# Substitutions in a minibinder against *Rickettsia felis* glutaredoxin 1

The binder covers a surface of *Rickettsia felis* glutaredoxin 1 where helices and loops meet, bringing hydrophobic side chains together with charged and polar groups. The binder has 90 residues and lies against this surface mainly through its first helix.

Target sequence: MNKAILHTIIIYTLASCPYCIKAKALLDEKNVVYEEIEVSNFTQEEKEKFIKKSGGKKTVPQIFIDNIHVGGCDALFDLEKEGRLDKLLEGQPKKKMPAAGA

Starting binder sequence: SAAIMKEVMKLINFIEFSVWDTEDAIAKGKIKSKPYAPDLKEIKKGLAELKDLVKDKNPPLKILKKALKKAKATDKLMLKVLAAVKKALQ

This is the structural model for those sequences.
Amino acid sequence: MNKAILHTIIIYTLASCPYCIKAKALLDEKNVVYEEIEVSNFTQEEKEKFIKKSGGKKTVPQIFIDNIHVGGCDALFDLEKEGRLDKLLEGQPKKKMPAAGA
Amino acid sequence: SAAIMKEVMKLINFIEFSVWDTEDAIAKGKIKSKPYAPDLKEIKKGLAELKDLVKDKNPPLKILKKALKKAKATDKLMLKVLAAVKKALQ
């Protein structure tokens, strides 16, 4: 039930963070739609909730696929190296094709 | 005003997360600590001063303007460190 309607990718980032740029580049290569949440905009309450849901991690990026905490940039690339990332991304919305290609 | 306080808090958050990321990269051995230690010390001091300036929920406008000036100065130093870290990670 929840798997059929829960197709989300959320990445928590900070401006100009090199590992955030690298993680987003991998997701862009996979052509998946994701939501980016910039952590500098957090209230104190939002910051505390972020750290808790990230398993106590304070760093960015932090990636969630279907509300499951994948981890940071290294974790995402480990999944890719192990050949497991494409399976986790199944069913995710894809980015639109350019209008000329329609 | 509320706009100044919002901008100061956003800068505080940016600086704090940036320090955490930089220190994590040092702890993981991805960059060395020595090139950044003096600037990180100054940034952390600035961050502590900022938090003290805005500890009240409604600081006077005079205090908010002081905090904004300090936040922008600390941010400039943080951006300098982040640029150097980015080069070191390439």

All structures and binding outcomes here are computed, and none has been measured. Each step modifies the reference, meaning the best design so far, and is compared with it.

## Step 1: F to Q at position 17

Binder F17, in the first helix, sits among target L14, V39, K47 and F50. Replacing it with Q is predicted to worsen binding greatly. The variant has no reliable bound arrangement, probably because a polar amide is a poor replacement for a ring in this largely hydrophobic patch. F17 stays.

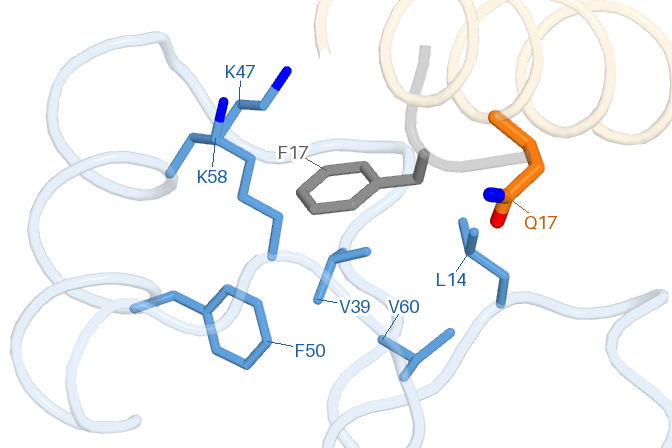
F to Q at position 17 near target L14, V39, K47 and F50, with the old side chain gray, the new one orange and target residues blue. Throughout, dashed lines are the polar contacts of just the one model drawn; a bond that most other predictions lack is treated as absent in the text.

## Step 2: K to L at position 10 and W to E at position 20

In the first helix, binder K10 rests on target S40, and W20 on target K47, I51 and K58. With L and E in their places, predicted affinity falls far below the reference. The new contacts are uncertain. Losing the broad indole surface may outweigh any attraction between glutamate and the target lysines, but the two substitutions cannot be separated. Neither is kept.

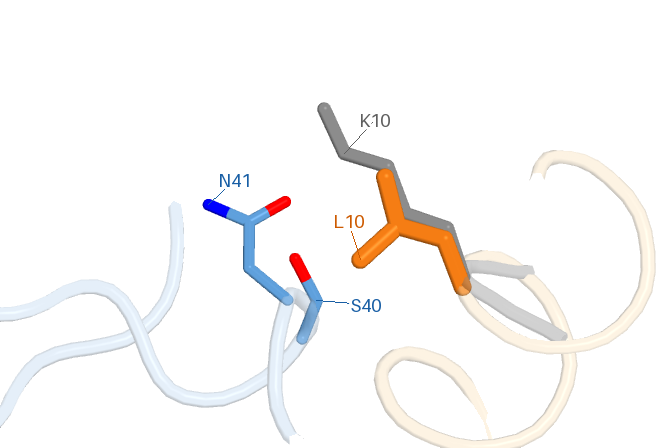
K to L at position 10, overlaid on the reference pose beside target S40 and N41.

## Step 3: N to M at position 13

Binder N13 touches target S40 and hydrogen-bonds to target K47 and the backbone of S40 and F42. With M here, modelled binding moves sharply downward, and no dependable pose emerges. The likely cause is that methionine cannot reproduce the amide's hydrogen bonds. N13 stays.

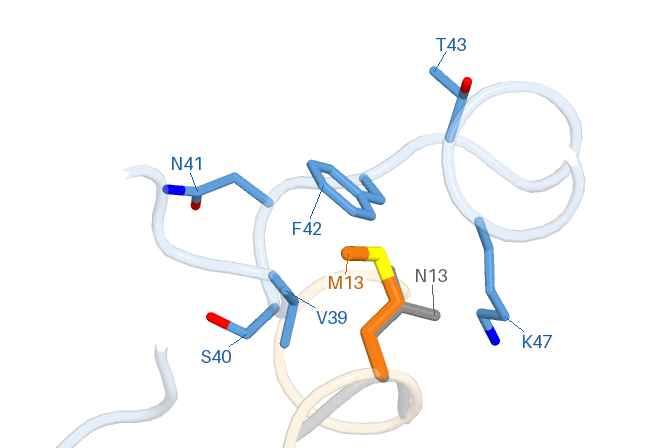
N to M at position 13, overlaid on the reference pose near target S40, F42 and K47.

## Step 4: A to Y at position 25 and K to R at position 30

Binder A25, in the first helix, has no consistent target contact. Binder K30, in the following loop, lies against target Y19 and forms a salt bridge with target D74. In the prediction, the variant with Y and R looks like a far better binder than the reference.

Binder Y25 now packs against target Y19, while R30 keeps the lysine's contacts and adds a hydrogen bond to the same tyrosine. Enclosing that ring more fully plausibly explains the gain, although each substitution's share is unknown. This variant becomes the reference.

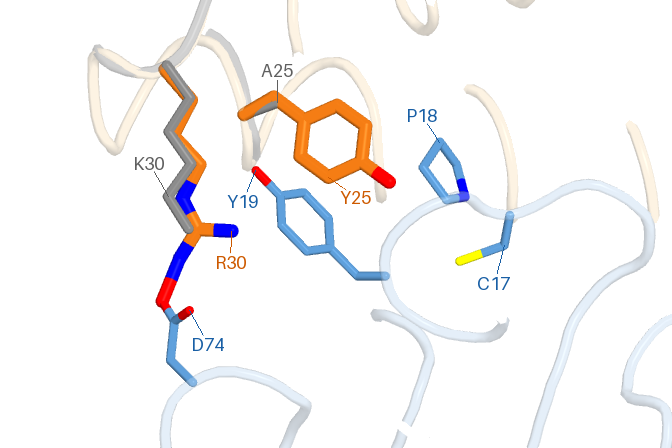
A to Y at position 25 and K to R at position 30, with target Y19 and D74.

## Step 5: F to W at position 14

Binder F14 lies against target L14. When W replaces it, binding is expected to weaken greatly. The variant cannot be placed on the target with confidence, perhaps because the larger indole does not fit where the phenyl ring does. F14 stays.

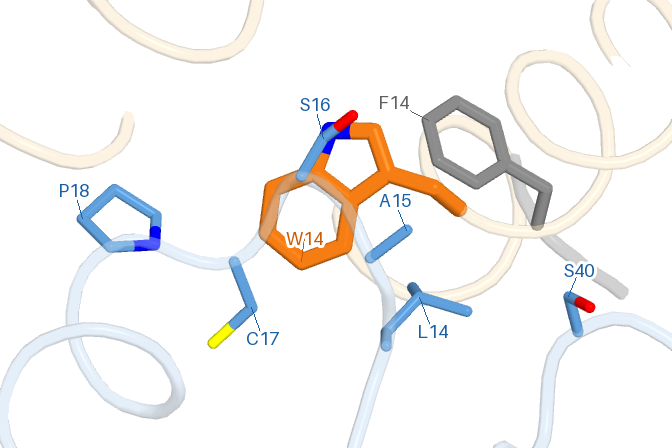
F to W at position 14, near target L14, A15 and S40.

## Step 6: R to S at position 30

Binder R30 engages target Y19 and D74. The predicted outcome of shortening it to S is a large loss of affinity. Serine only grazes Y19 and makes neither the hydrogen bond nor the salt bridge. Binder K28 pairs with target D74 instead, but apparently cannot make up for a long side chain that reaches both partners. R30 stays.

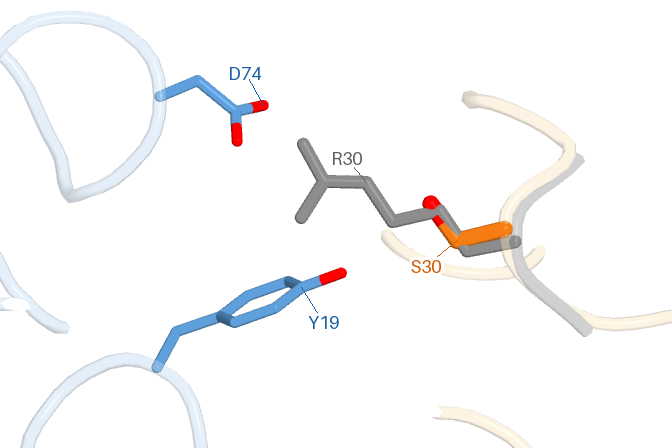
R to S at position 30, with target Y19 and D74.

## Step 7: W to N at position 20 and Y to M at position 25

Binder W20 covers target K47, I51 and K58, and binder Y25 meets target Y19. Introducing N and M together is predicted to worsen binding greatly.

N20 touches target K58 and hydrogen-bonds to its backbone but loses K47 and I51, while M25 still meets target Y19. Binder K28 gains a salt bridge to target D74, and binder K86 and L89 lose target P18 and Y19, respectively. Reduced aromatic packing at either substituted position could be responsible. The reference is unchanged.

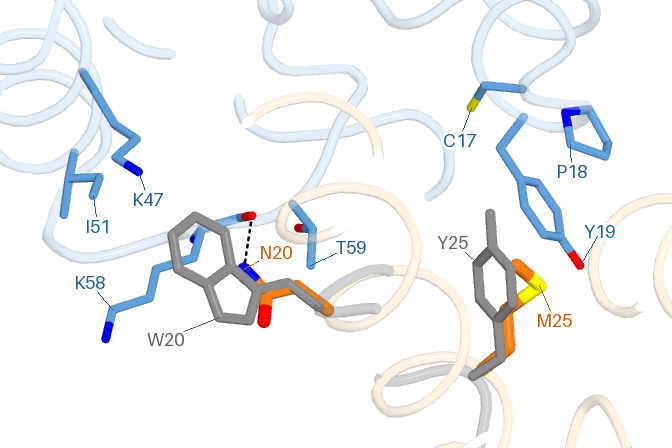
W to N at position 20 and Y to M at position 25, with target Y19, K47, I51 and K58.

## Step 8: D to N at position 21

Binder D21, in the first helix, touches target T59 and hydrogen-bonds to the backbone of target V60. With N, computed affinity increases over the reference. N21 keeps both contacts and also packs against V60. A neutral amide probably costs less to bury against this loop than a carboxylate, and it can donate hydrogen bonds as well as accept them. The substitution is carried forward.

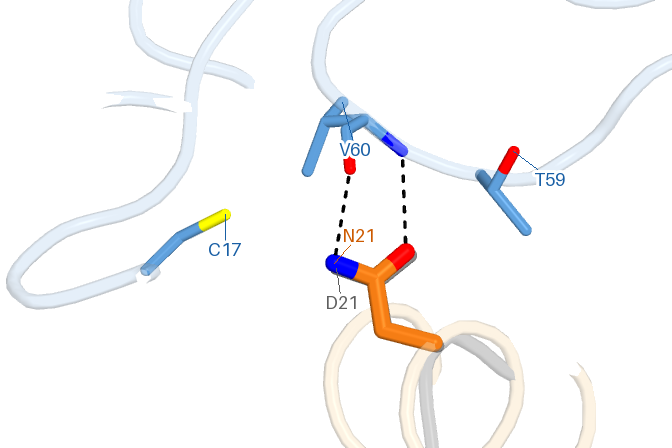
D to N at position 21, with target C17, T59 and V60.

## Step 9: Y to M at position 25

Binder Y25, which rests on target Y19, now changes to M alone. Modelled binding moves steeply downward. M25 still reaches Y19, but binder L89 loses that residue and binder F17 loses a contact with target F42. A flat, rigid ring may seat the binder better than a flexible chain does. Y25 stays.

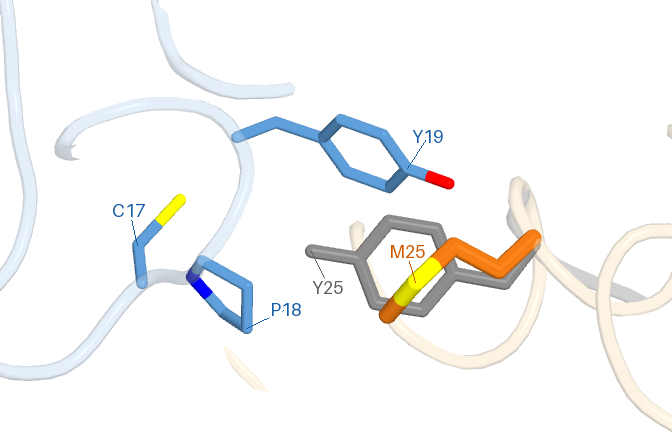
Y to M at position 25, with target C17, P18 and Y19.

## Step 10: D to K at position 75

Binder D75, in the third helix, makes no persistent contact with the target. The K variant looks like a better binder than the reference in the prediction. K75 makes no persistent contact either, so the contacts do not explain the gain, though altered overall charge might contribute. This variant becomes the reference.

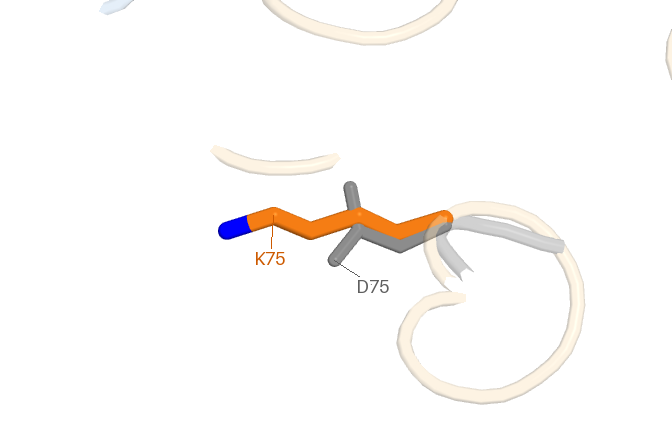
D to K at position 75, with no target residue near enough to be drawn.

## Step 11: F to H at position 14 and L to F at position 89

Binder F14 contacts target L14, while L89, in the binder's third helix, only brushes target P18 and Y19. When H and F replace them, binding is expected to weaken greatly.

H14 retains target L14 and hydrogen-bonds to the backbone of target A15, and F89 rests on target Y19. Binder F17, however, loses target F42 and K58. The new contacts may come at the expense of central packing, but neither substitution can be singled out. Both are discarded.

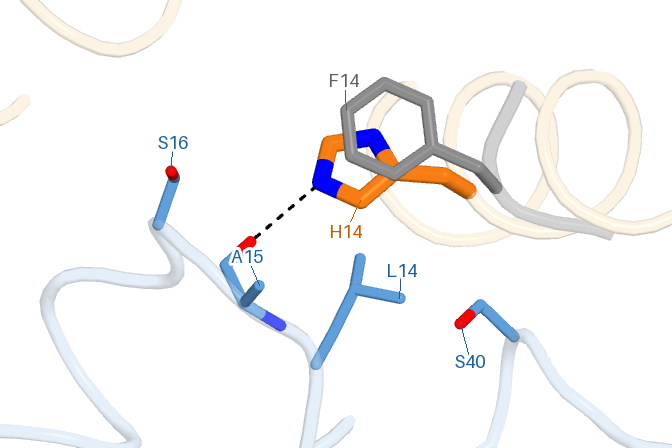
F to H at position 14, with target L14, A15, S16 and S40.

## Step 12: W to Y at position 20

In the current reference, binder W20 lies against target I51 and K58. The predicted outcome with Y is essentially no change in affinity.

Y20 keeps only K58. Binder N13 loses its hydrogen bond to target K47, and binder K51 brings a like charge close to that lysine. The result suggests that an aromatic ring against K58 supplies much of what this position needs. The reference retains W20.

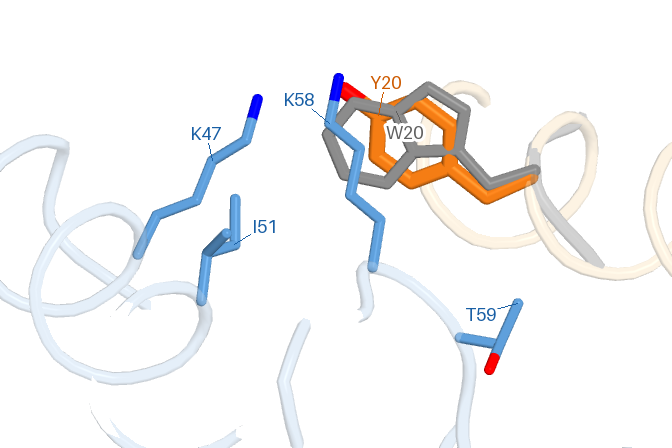
W to Y at position 20, with target K47, I51, K58 and T59.

## Step 13: E to D at position 16 and L to W at position 89

Binder E16 forms a salt bridge with target K47, and binder L89 skims target P18 and Y19. Substituting D and W is predicted to worsen binding greatly.

D16 preserves the salt bridge and W89 settles against P18 and Y19, but binder W20 loses target I51. Either the shorter acid or the bulkier ring might shift the binder unfavorably. Neither is kept.

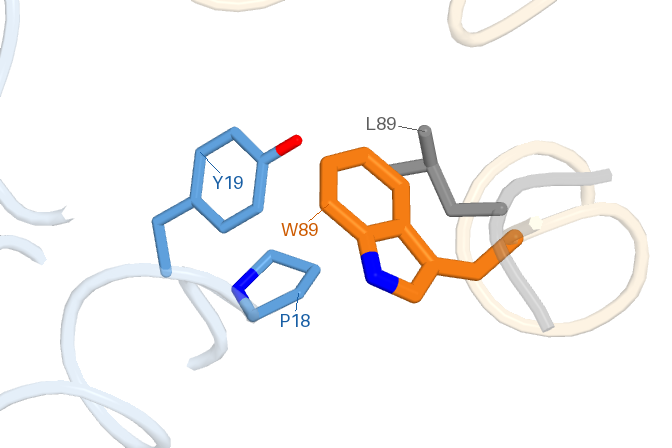
L to W at position 89, with target P18 and Y19.

## Step 14: E to Q at position 16

Binder E16, paired with target K47, changes to neutral Q. Computed affinity roughly matches the reference. Q16 has no lasting target contact, so the salt bridge seems to add little, as is common for ion pairs that compete with water. The reference retains E16.

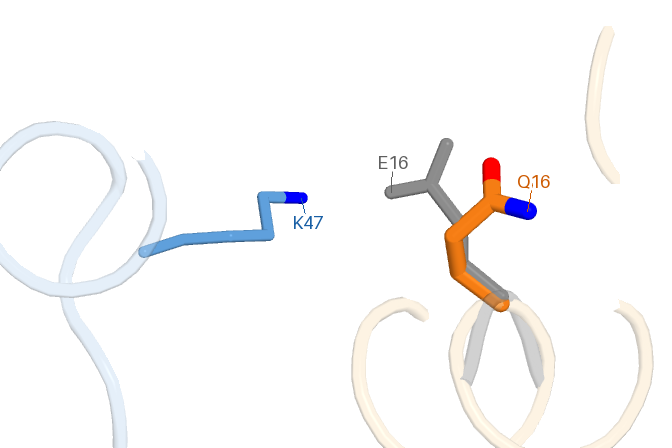
E to Q at position 16, with target K47.

## Step 15: S to Y at position 18 and N to L at position 21

Binder S18 makes only glancing contact with target L14. Binder N21 sits against target T59 and V60 and hydrogen-bonds to the V60 backbone. With Y and L, modelled binding moves far downward, and the bound pose is uncertain. Crowding at position 18 and loss of the hydrogen bond at position 21 are both plausible causes. The reference is unchanged.

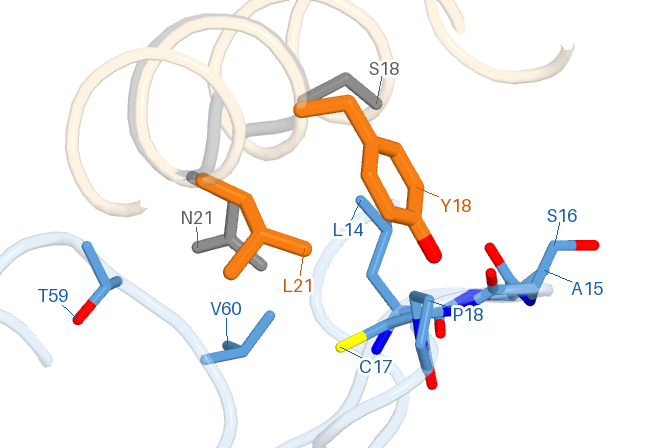
S to Y at position 18 and N to L at position 21, overlaid on the reference pose near target L14, C17, T59 and V60.

## Step 16: N to L at position 21 and Y to V at position 25

Binder N21 engages target T59 and V60, and binder Y25 contacts target Y19. In the prediction, the variant with L and V looks like a far worse binder than the reference.

L21 contacts target C17 and Y19 instead, without the backbone hydrogen bond. V25 still meets Y19, but binder R30 stops packing there and binder F17 loses target K58. The missing amide and the missing ring may both contribute. Neither substitution is kept.

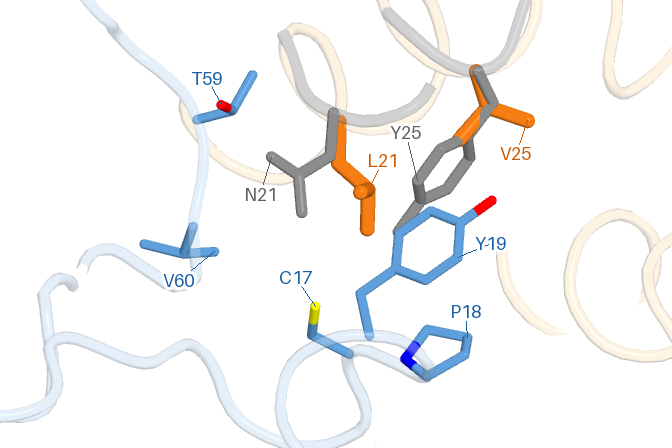
N to L at position 21 and Y to V at position 25, with target C17, Y19, T59 and V60.

## The final design and what the target favors

The best design is the variant from step 10. It carries D to N at position 21, A to Y at position 25, K to R at position 30 and D to K at position 75. Its interface is modelled with confidence, and its predicted binding is far better than that of the start.

Final binder sequence: SAAIMKEVMKLINFIEFSVWNTEDYIAKGRIKSKPYAPDLKEIKKGLAELKDLVKDKNPPLKILKKALKKAKATKKLMLKVLAAVKKALQ

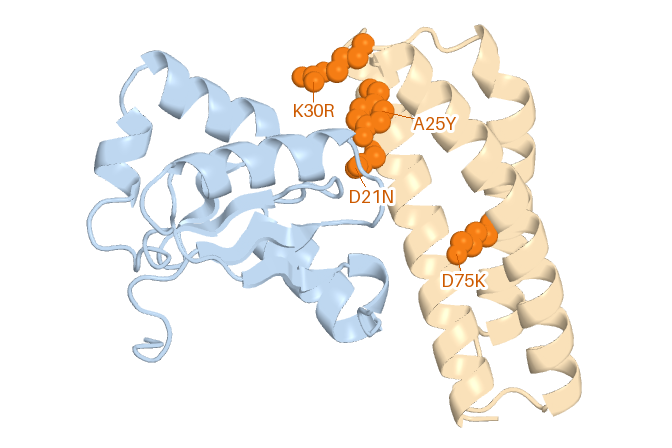
The final complex, with the target pale blue, the binder pale orange and side chains that differ from the start as orange spheres.

The predictions favor a helix that combines aromatic packing with amides directed at the target backbone. Binder F17 occupies the patch around target L14, V39 and F50, with binder F14 alongside and W or Y at position 20 against target K58. Binder N13 bonds to the backbone of target S40 and F42, and binder N21 to that of target V60. Target Y19 is best served by tyrosine at position 25 and a long, positive side chain at position 30 that also reaches target D74. Away from the interface, K is preferred to D at position 75, while the charge at position 16 appears optional.

The predictions disfavor a polar replacement at position 17, loss of the amide at 13, a larger ring at 14, a flexible chain at 25 and a short one at 30. Nonaromatic residues at 20, leucine at 21 and large rings at 18 or 89 also fare poorly, although each appears only alongside another substitution.